Designing a minibinder against a bacterial antitoxin

The target is the antidote component of a bacterial toxin-antitoxin system, or possibly one domain of it. The site of interest spans helices, strands and loops, and mixes acidic side chains with nonpolar patches.

Target sequence: MNNLFSYPFKIRLLSKEEGGGYLISFPDFNECISDGETPEEAIKNGFDALQETIDALYNKGFSIPEPFSGSKSKNKIASEISEN

Starting design, a 93-residue minibinder: MLYELLEEIGKENGPPFAAVTHNFGRLLKRLKPKAKDMTLKEIEKIAEFKVKPMADRLVKYLGLDPEQMKRIAKEVEKEMVKDLKEYKKEYGN

Backbone model:
Amino acid sequence: MNNLFSYPFKIRLLSKEEGGGYLISFPDFNECISDGETPEEAIKNGFDALQETIDALYNKGFSIPEPFSGSKSKNKIASEISEN
Amino acid sequence: MLYELLEEIGKENGPPFAAVTHNFGRLLKRLKPKAKDMTLKEIEKIAEFKVKPMADRLVKYLGLDPEQMKRIAKEVEKEMVKDLKEYKKEYGN
């Protein structure tokens, strides 16, 4: 299993209308985002989210996206269960 | 209750359902400790203020139907407010 830190992530500020704070997202997991009041909190929450996403994929028998695959495979996680 | 709703949302709105469950579940976990020091009006405001933008982001990042997610977000807001009010009542004294 890949180290959680092998996956790239992005952090950006959230506007006042977005609730403030910081958004973290993982391109390899289009659906795995989180936020926090500080960048450090967003990162912590983000890796917690990543671990739960990976655990859920394993429990459902889906393949886990490889690091740096995100721009190529938005919906491939669900479609690959029959192949792997 | 909120957790069960979140799992259903994740399953119904495509891959991978865990992200939807996690985003709203983590939001609830972050808000709970704050709720004991908040008024009921403040609880209603913060839950709504946080849920709507998170739903908008989930639509964008997961490619979910905006109108369906808007309806779901309203239900999540209600359940989250309910859970926060119950938490405040039990642990806010």
């Amino acid at each position: 299993m890949n180290n959680l830190f092998s996956y790239p992530f992005k952090i950006r500020l959230l506007s006042k209308e977005e609730g403030g704070g910081y958004l973290i997202s993982f391109p390899d997991f289009n659906e795995c985002i989180s936020d926090g009041e500080t960048p450090e909190e967003a990162i912590k929450n983000g890796f917690d989210a990543l671990q739960e996403t990976i655990d859920a994929l394993y429990n459902k028998g889906f393949s886990i996206p490889e690091p740096f695959s995100g721009s190529k495979s938005k919906n491939k996680i669900a479609s690959e269960i029959s192949e792997n | 209750m909120l957790y069960e709703l979140l799992e259903e949302i994740g399953k119904e709105n495509g891959p991978p359902f865990a992200a939807v469950t996690h985003n709203f579940g983590r939001l609830l976990k972050r808000l709970k400790p704050k709720a004991k020091d908040m008024t009921l009006k403040e609880i209603e405001k913060i839950a709504e203020f946080k849920v709507k933008p998170m739903a908008d982001r989930l639509v964008k990042y997961l490619g979910l139907d905006p109108e369906q997610m808007k309806r779901i977000a309203k239900e999540v807001e209600k359940e989250m407010v309910k859970d926060l009010k119950e938490y405040k009542k039990e642990y806010g004294n």

All structures and binding effects here are model predictions, and experiments might show something different. Each trial mutates the running best, initially the starting design, and is compared with it. Residues belong to the binder unless labelled as the target's.

1. For this binder, Lys50Pro with Leu62Met is predicted to help binding greatly. The starting design has no reliable placement on the target, whereas this variant does. Both mutations lie in helix 3, where Met62 rests against target Ile33 and Pro50 makes no lasting contact. Neither can be credited alone, and both are carried forward.

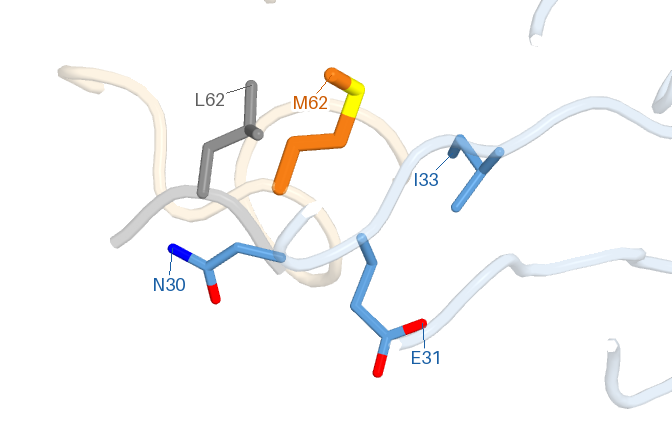
Leu62Met, with the old side chain in gray, the new one in orange, and target Asn30, Glu31 and Ile33 in blue. In every panel, a dashed line is a polar contact in that particular model; the description keeps to bonds found in a majority of the models.

2. For the variant with Pro15Asn and Met54Tyr, predicted binding deteriorates sharply. Pro15 in helix 2 nestles among target Ala56, Leu57, Lys60 and Phe62, while Met54 in helix 3 only grazes target Asp35. The variant has no dependable bound structure, and either mutation could be responsible.

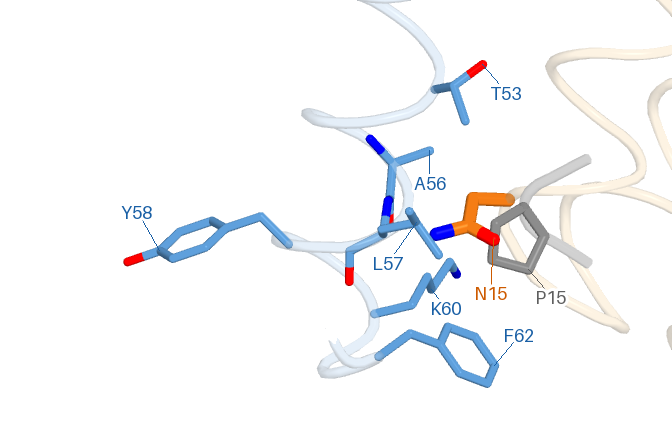
Pro15Asn beside target Ala56, Leu57, Lys60 and Phe62.

3. The Gly10Glu variant's affinity is estimated to be far lower than that of the running best. Gly10 in helix 1 makes a backbone hydrogen bond to target Lys60. Glutamate loses it and merely brushes target Ala56, and hydrogen bonds from Asn13 and Asn23 also disappear. A side chain here may prevent the backbone's close approach.

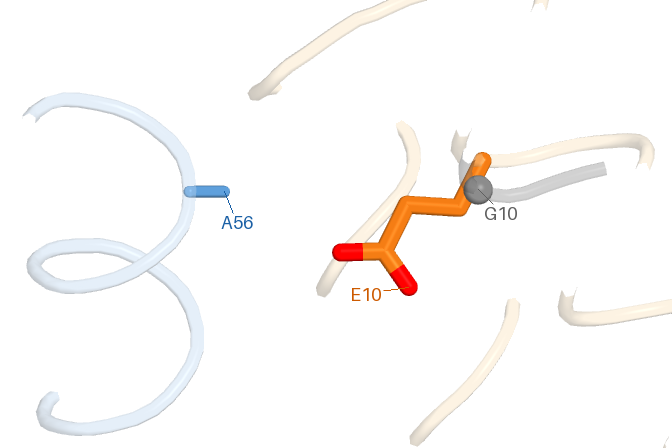
Gly10Glu beside target Ala56.

4. Variant Ala18Leu has much lower predicted affinity than the running best. Ala18 in helix 2 sits against target Glu52, and with leucine no convincing complex emerges. The space probably accommodates a methyl group but little more.

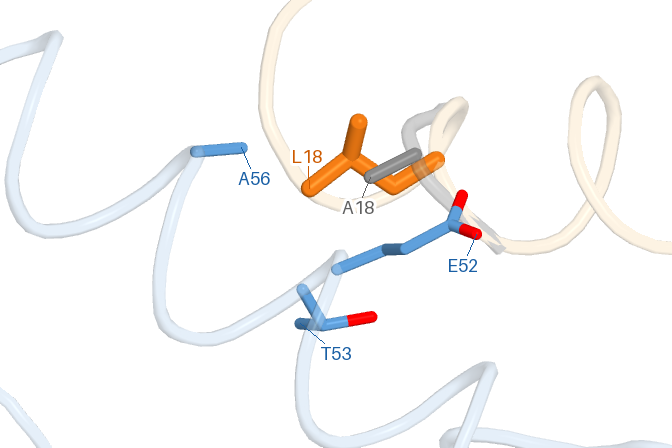
Ala18Leu laid onto the earlier design's pose, with target Glu52, Thr53 and Ala56.

5. For this binder, Met62Arg is predicted to hinder binding severely. Arginine trades packing against target Ile33 for a hydrogen bond to the backbone of target Phe29. Some contacts appear elsewhere, but Gly10 and Asn13 lose their backbone bonds to target Lys60. A nonpolar side chain seems the better partner for the isoleucine.

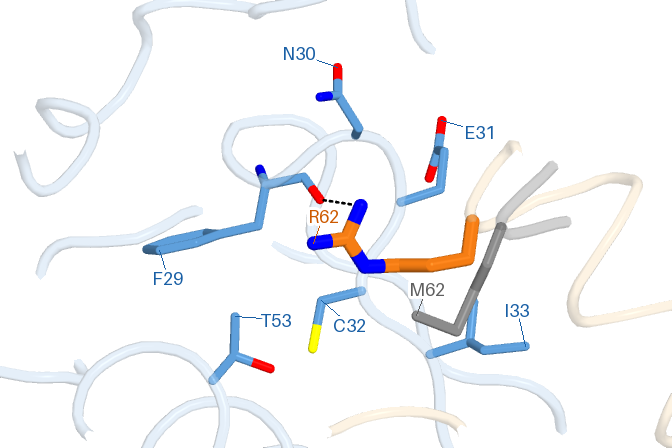
Met62Arg with target Phe29, Cys32, Ile33 and nearby residues.

6. For the Arg57Glu variant, modelled binding deteriorates greatly. Arg57 in helix 3 lies against target Leu14, hydrogen-bonds to the backbone of target Glu18 and forms a salt bridge with target Asp35. With glutamate the binder cannot be placed reliably, plausibly because the reversed charge repels these acidic neighbours.

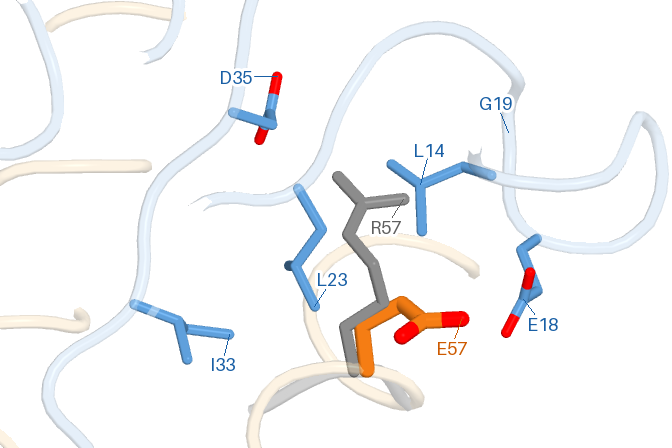
Arg57Glu laid onto the earlier design's pose, with target Leu14, Glu18 and Asp35.

7. The Arg26Met variant's affinity is estimated to be close to that of the running best. Arg26 in helix 2 hydrogen-bonds to target Ser34 and the backbone of target Asp35, forms a salt bridge with that aspartate and touches target Asn45. Methionine keeps only the last contact. Gains elsewhere, including a bond from Arg30 to the target Asp35 backbone, may compensate. Arg26 stays.

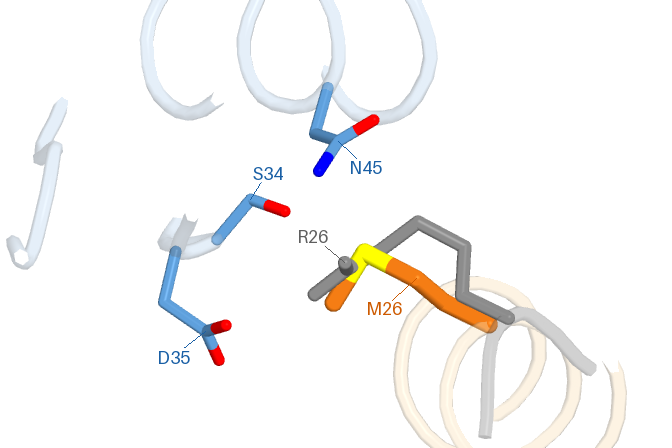
Arg26Met beside target Ser34, Asp35 and Asn45.

8. Variant Pro53Tyr has far lower computed affinity than the running best. Pro53 in helix 3 just reaches target Glu18 and Gly19, and tyrosine leaves the binder without a well-defined position. Its ring may be too large for this spot.

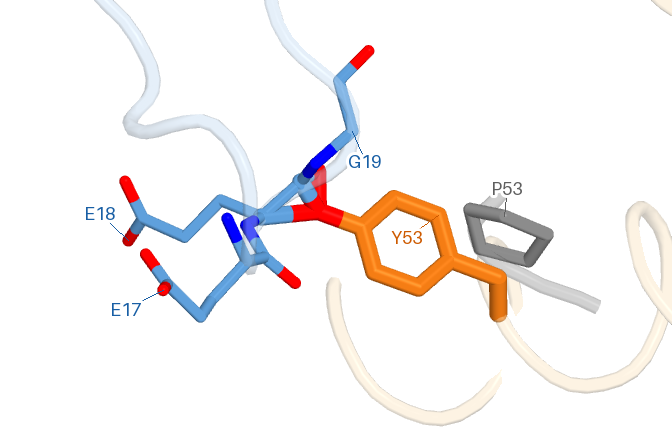
Pro53Tyr beside target Glu17, Glu18 and Gly19.

9. For this binder, Pro15Leu is expected to hinder binding greatly. Proline's fit against target Ala56, Leu57, Lys60 and Phe62 gives way to an uncertain complex. Since leucine is also nonpolar, proline's compact shape or its restraint on the backbone probably matters.

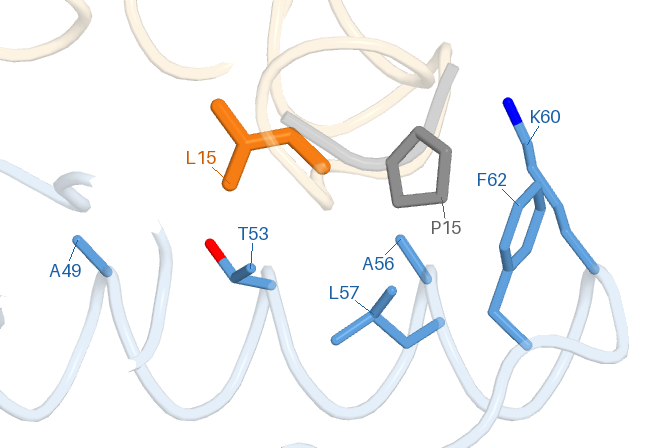
Pro15Leu laid onto the earlier design's pose, with target Ala56, Leu57, Lys60 and Phe62.

10. For the Asn23Tyr variant, predicted binding falls steeply. Asn23 in helix 2 hydrogen-bonds to target Ser34 and the backbone of target Ile33, whereas tyrosine yields no trustworthy placement. A small amide can both donate and accept bonds beside a strand, in a geometry that a bulky ring is unlikely to reproduce.

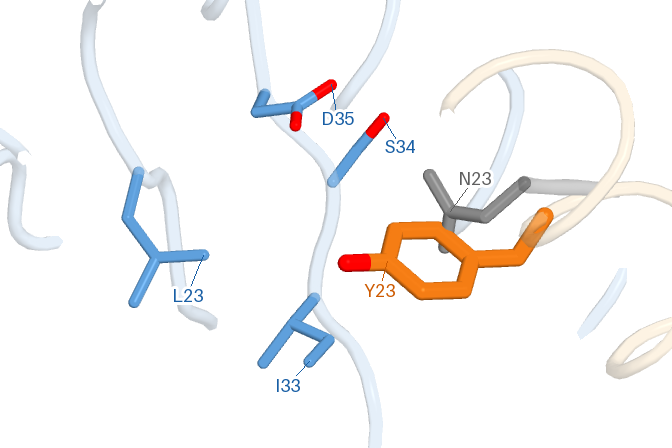
Asn23Tyr beside target Leu23, Ile33, Ser34 and Asp35.

11. With Met1Ser and Arg26Asn, affinity is estimated to be lower than that of the running best. Position 1 makes no persistent contact in either form. Asn26 only skims target Ser34 and Asn45, and the salt bridge to target Asp35 is gone. Lost reach at position 26 is the likelier cause, although the pair does not isolate it.

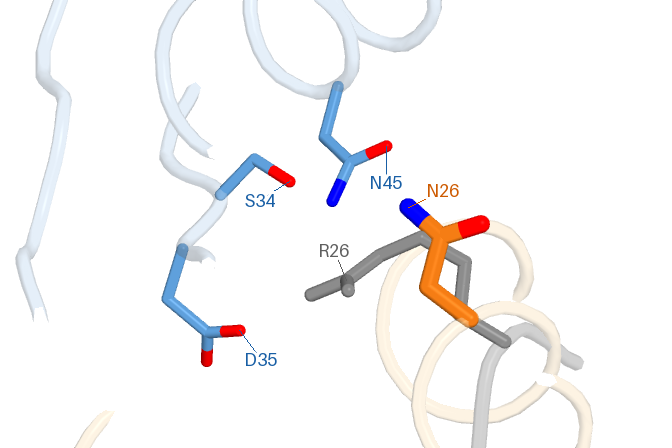
Arg26Asn beside target Ser34, Asp35 and Asn45.

12. Variant Met54Tyr has much lower predicted affinity than the running best. Methionine hardly touches target Asp35, yet tyrosine leaves no reliable complex, so lost contact explains little and crowding is one possibility. This mutation alone could account for trial 2, leaving the effect of Pro15Asn unknown.

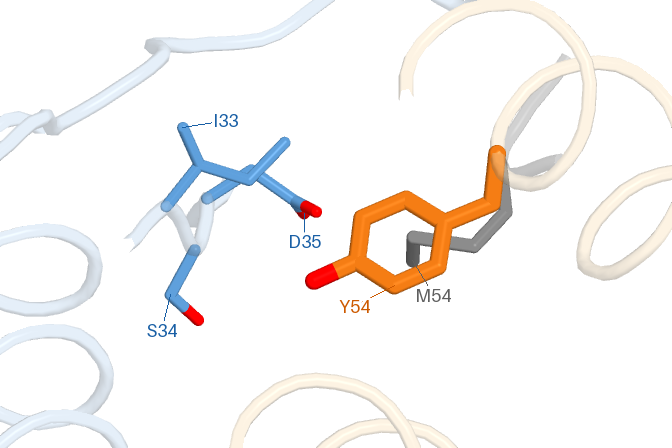
Met54Tyr laid onto the earlier design's pose, with target Ile33, Ser34 and Asp35.

13. For this binder, Asn23Leu with Tyr61His is predicted to hinder binding severely. Leucine cannot make asparagine's side-chain hydrogen bonds to the target strand. Tyr61 in helix 3 bonds to target Arg12 and covers target Leu23 and Ile33, which the smaller histidine may struggle to match. No clear binding mode remains, and the two effects cannot be separated.

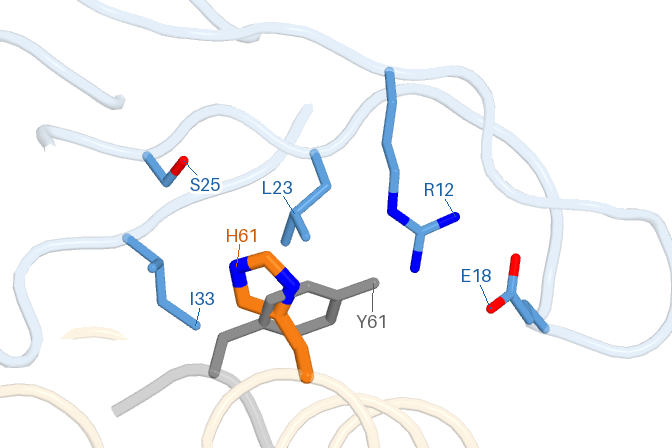
Tyr61His beside target Arg12, Glu18, Leu23 and Ile33.

14. For the Arg26His variant, computed binding deteriorates sharply. Arginine's network with target Ser34, Asp35 and Asn45 is replaced by no dependable arrangement. Taken with methionine and asparagine, this suggests that position 26 needs length and flexibility more than charge.

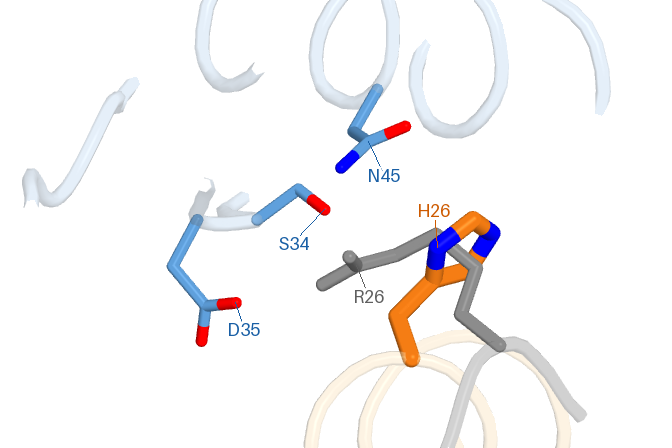
Arg26His beside target Ser34, Asp35 and Asn45.

15. The Lys11Glu variant's affinity is estimated to be far lower than that of the running best. Lys11 in helix 1 only brushes target Lys60, and glutamate makes no steady contact, so direct contacts do not explain the drop. Neighbouring Gly10 loses its bond to target Lys60, suggesting an indirect effect.

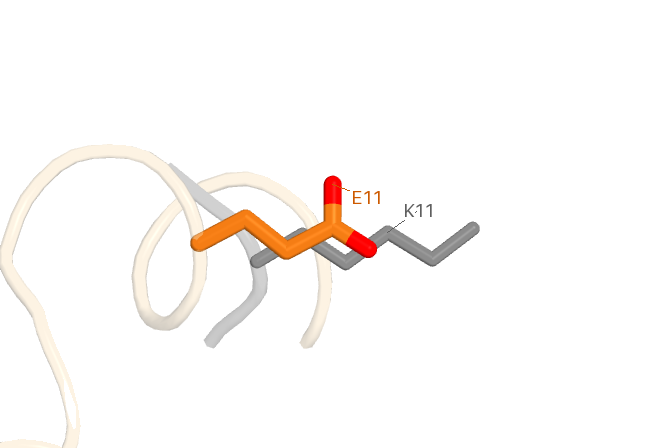
Lys11Glu with the old binder laid onto the new pose and no target residue close enough to draw.

16. Variant Pro53Ala has higher predicted affinity than the running best. Alanine touches target Glu18 and Gly19 as lightly as proline does, but Phe49 now meets target Gly19 and Met62 meets target Cys32. Alanine restores a backbone NH and may let helix 3 settle more favorably. It is carried forward.

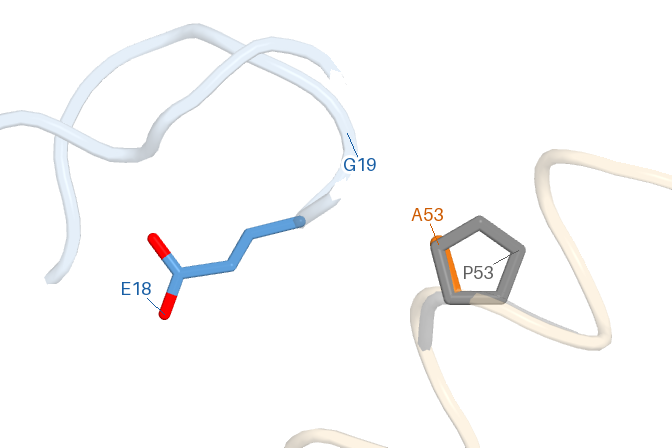
Pro53Ala beside target Glu18 and Gly19.

17. For this binder, Tyr61Leu is expected to hinder binding. Leucine preserves the packing against target Leu23 and Ile33 but loses the hydrogen bond to target Arg12. The salt bridge from binder Lys60 to target Glu18 also goes. Tyrosine apparently suits this mixed surface by offering both a ring and a hydroxyl.

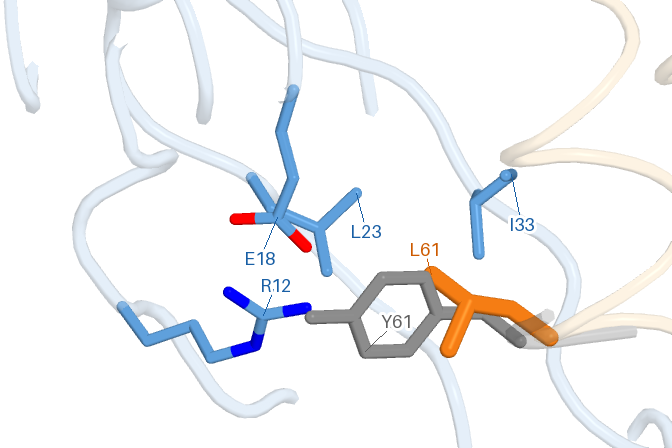
Tyr61Leu beside target Arg12, Glu18, Leu23 and Ile33.

18. For the Leu58His variant, predicted binding improves. Both side chains rest against target Ile33 from helix 3. Elsewhere, Arg30 gains a salt bridge with target Glu37, while His22 loses hydrogen bonds to target Asn45 and Glu52, and Met62 leaves target Cys32. These mixed changes do not clearly explain the gain. His58 is carried forward.

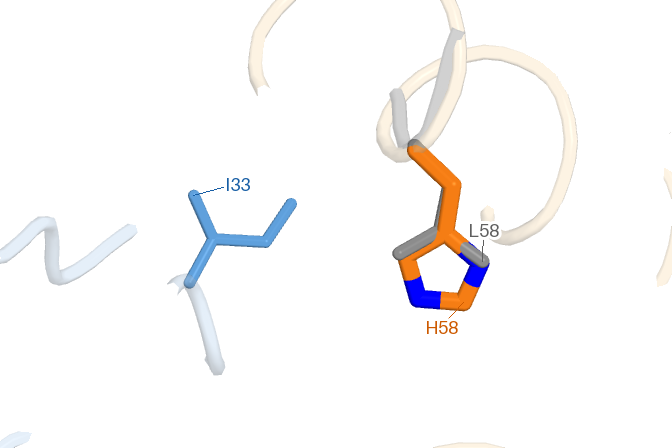
Leu58His beside target Ile33.

19. The Ala53Met variant's affinity is estimated to be lower than that of the running best. Methionine presses more fully against target Glu18 and Gly19 than alanine does, so more contact need not mean a better design. Together with the tyrosine result, this suggests that bulk is costly here.

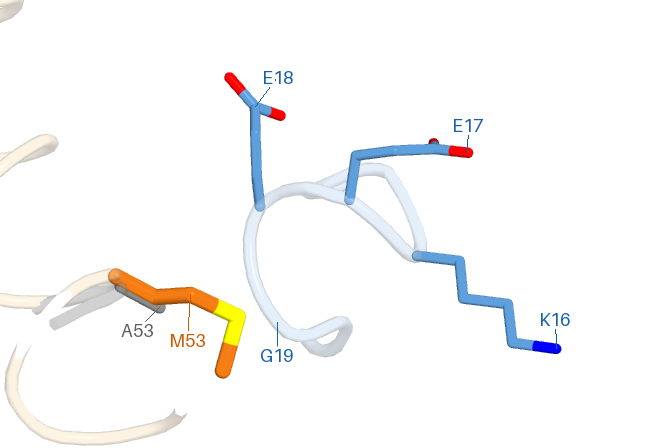
Ala53Met beside target Lys16, Glu17, Glu18 and Gly19.

The overall best is the design from trial 18, carrying Lys50Pro, Pro53Ala, Leu58His and Leu62Met. It is predicted to bind far better than the start, and its interface is modelled with confidence.

Final sequence: MLYELLEEIGKENGPPFAAVTHNFGRLLKRLKPKAKDMTLKEIEKIAEFPVKAMADRHVKYMGLDPEQMKRIAKEVEKEMVKDLKEYKKEYGN

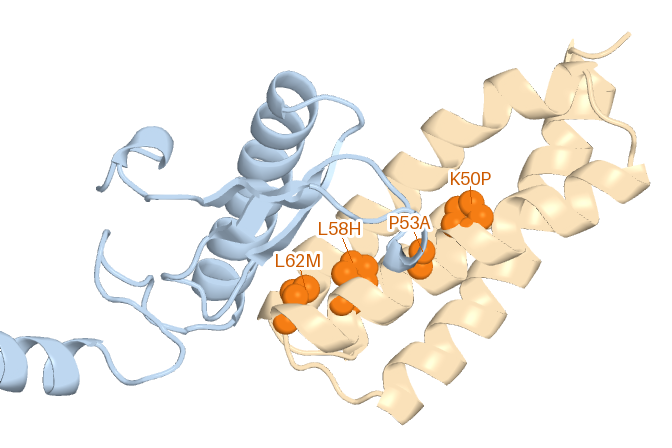
The whole final complex, with the target in pale blue, the binder in pale orange and side chains that differ from the start as orange spheres.

The predictions favor an interface carried mainly by helices 2 and 3, with compact residues where the binder approaches the target helix: Gly10 near target Lys60, Pro15 on the patch around target Leu57, and Ala18 against target Glu52. Along the target strand from Ile33 to Asp35, they favor a small hydrogen-bonding amide at binder position 23 and a long, flexible side chain, arginine or methionine, at 26.

In helix 3, they favor alanine at 53, methionine over tyrosine at 54, and arginine at 57 to pair with target Asp35. His58, Tyr61 and Met62 gather around target Ile33, with the tyrosine also bonding to target Arg12 and Glu18. They argue against glutamate at 10, 11 or 57, leucine at 15 or 61, shorter polar side chains at 26, arginine at 62, and added bulk at 18, 23 or 53.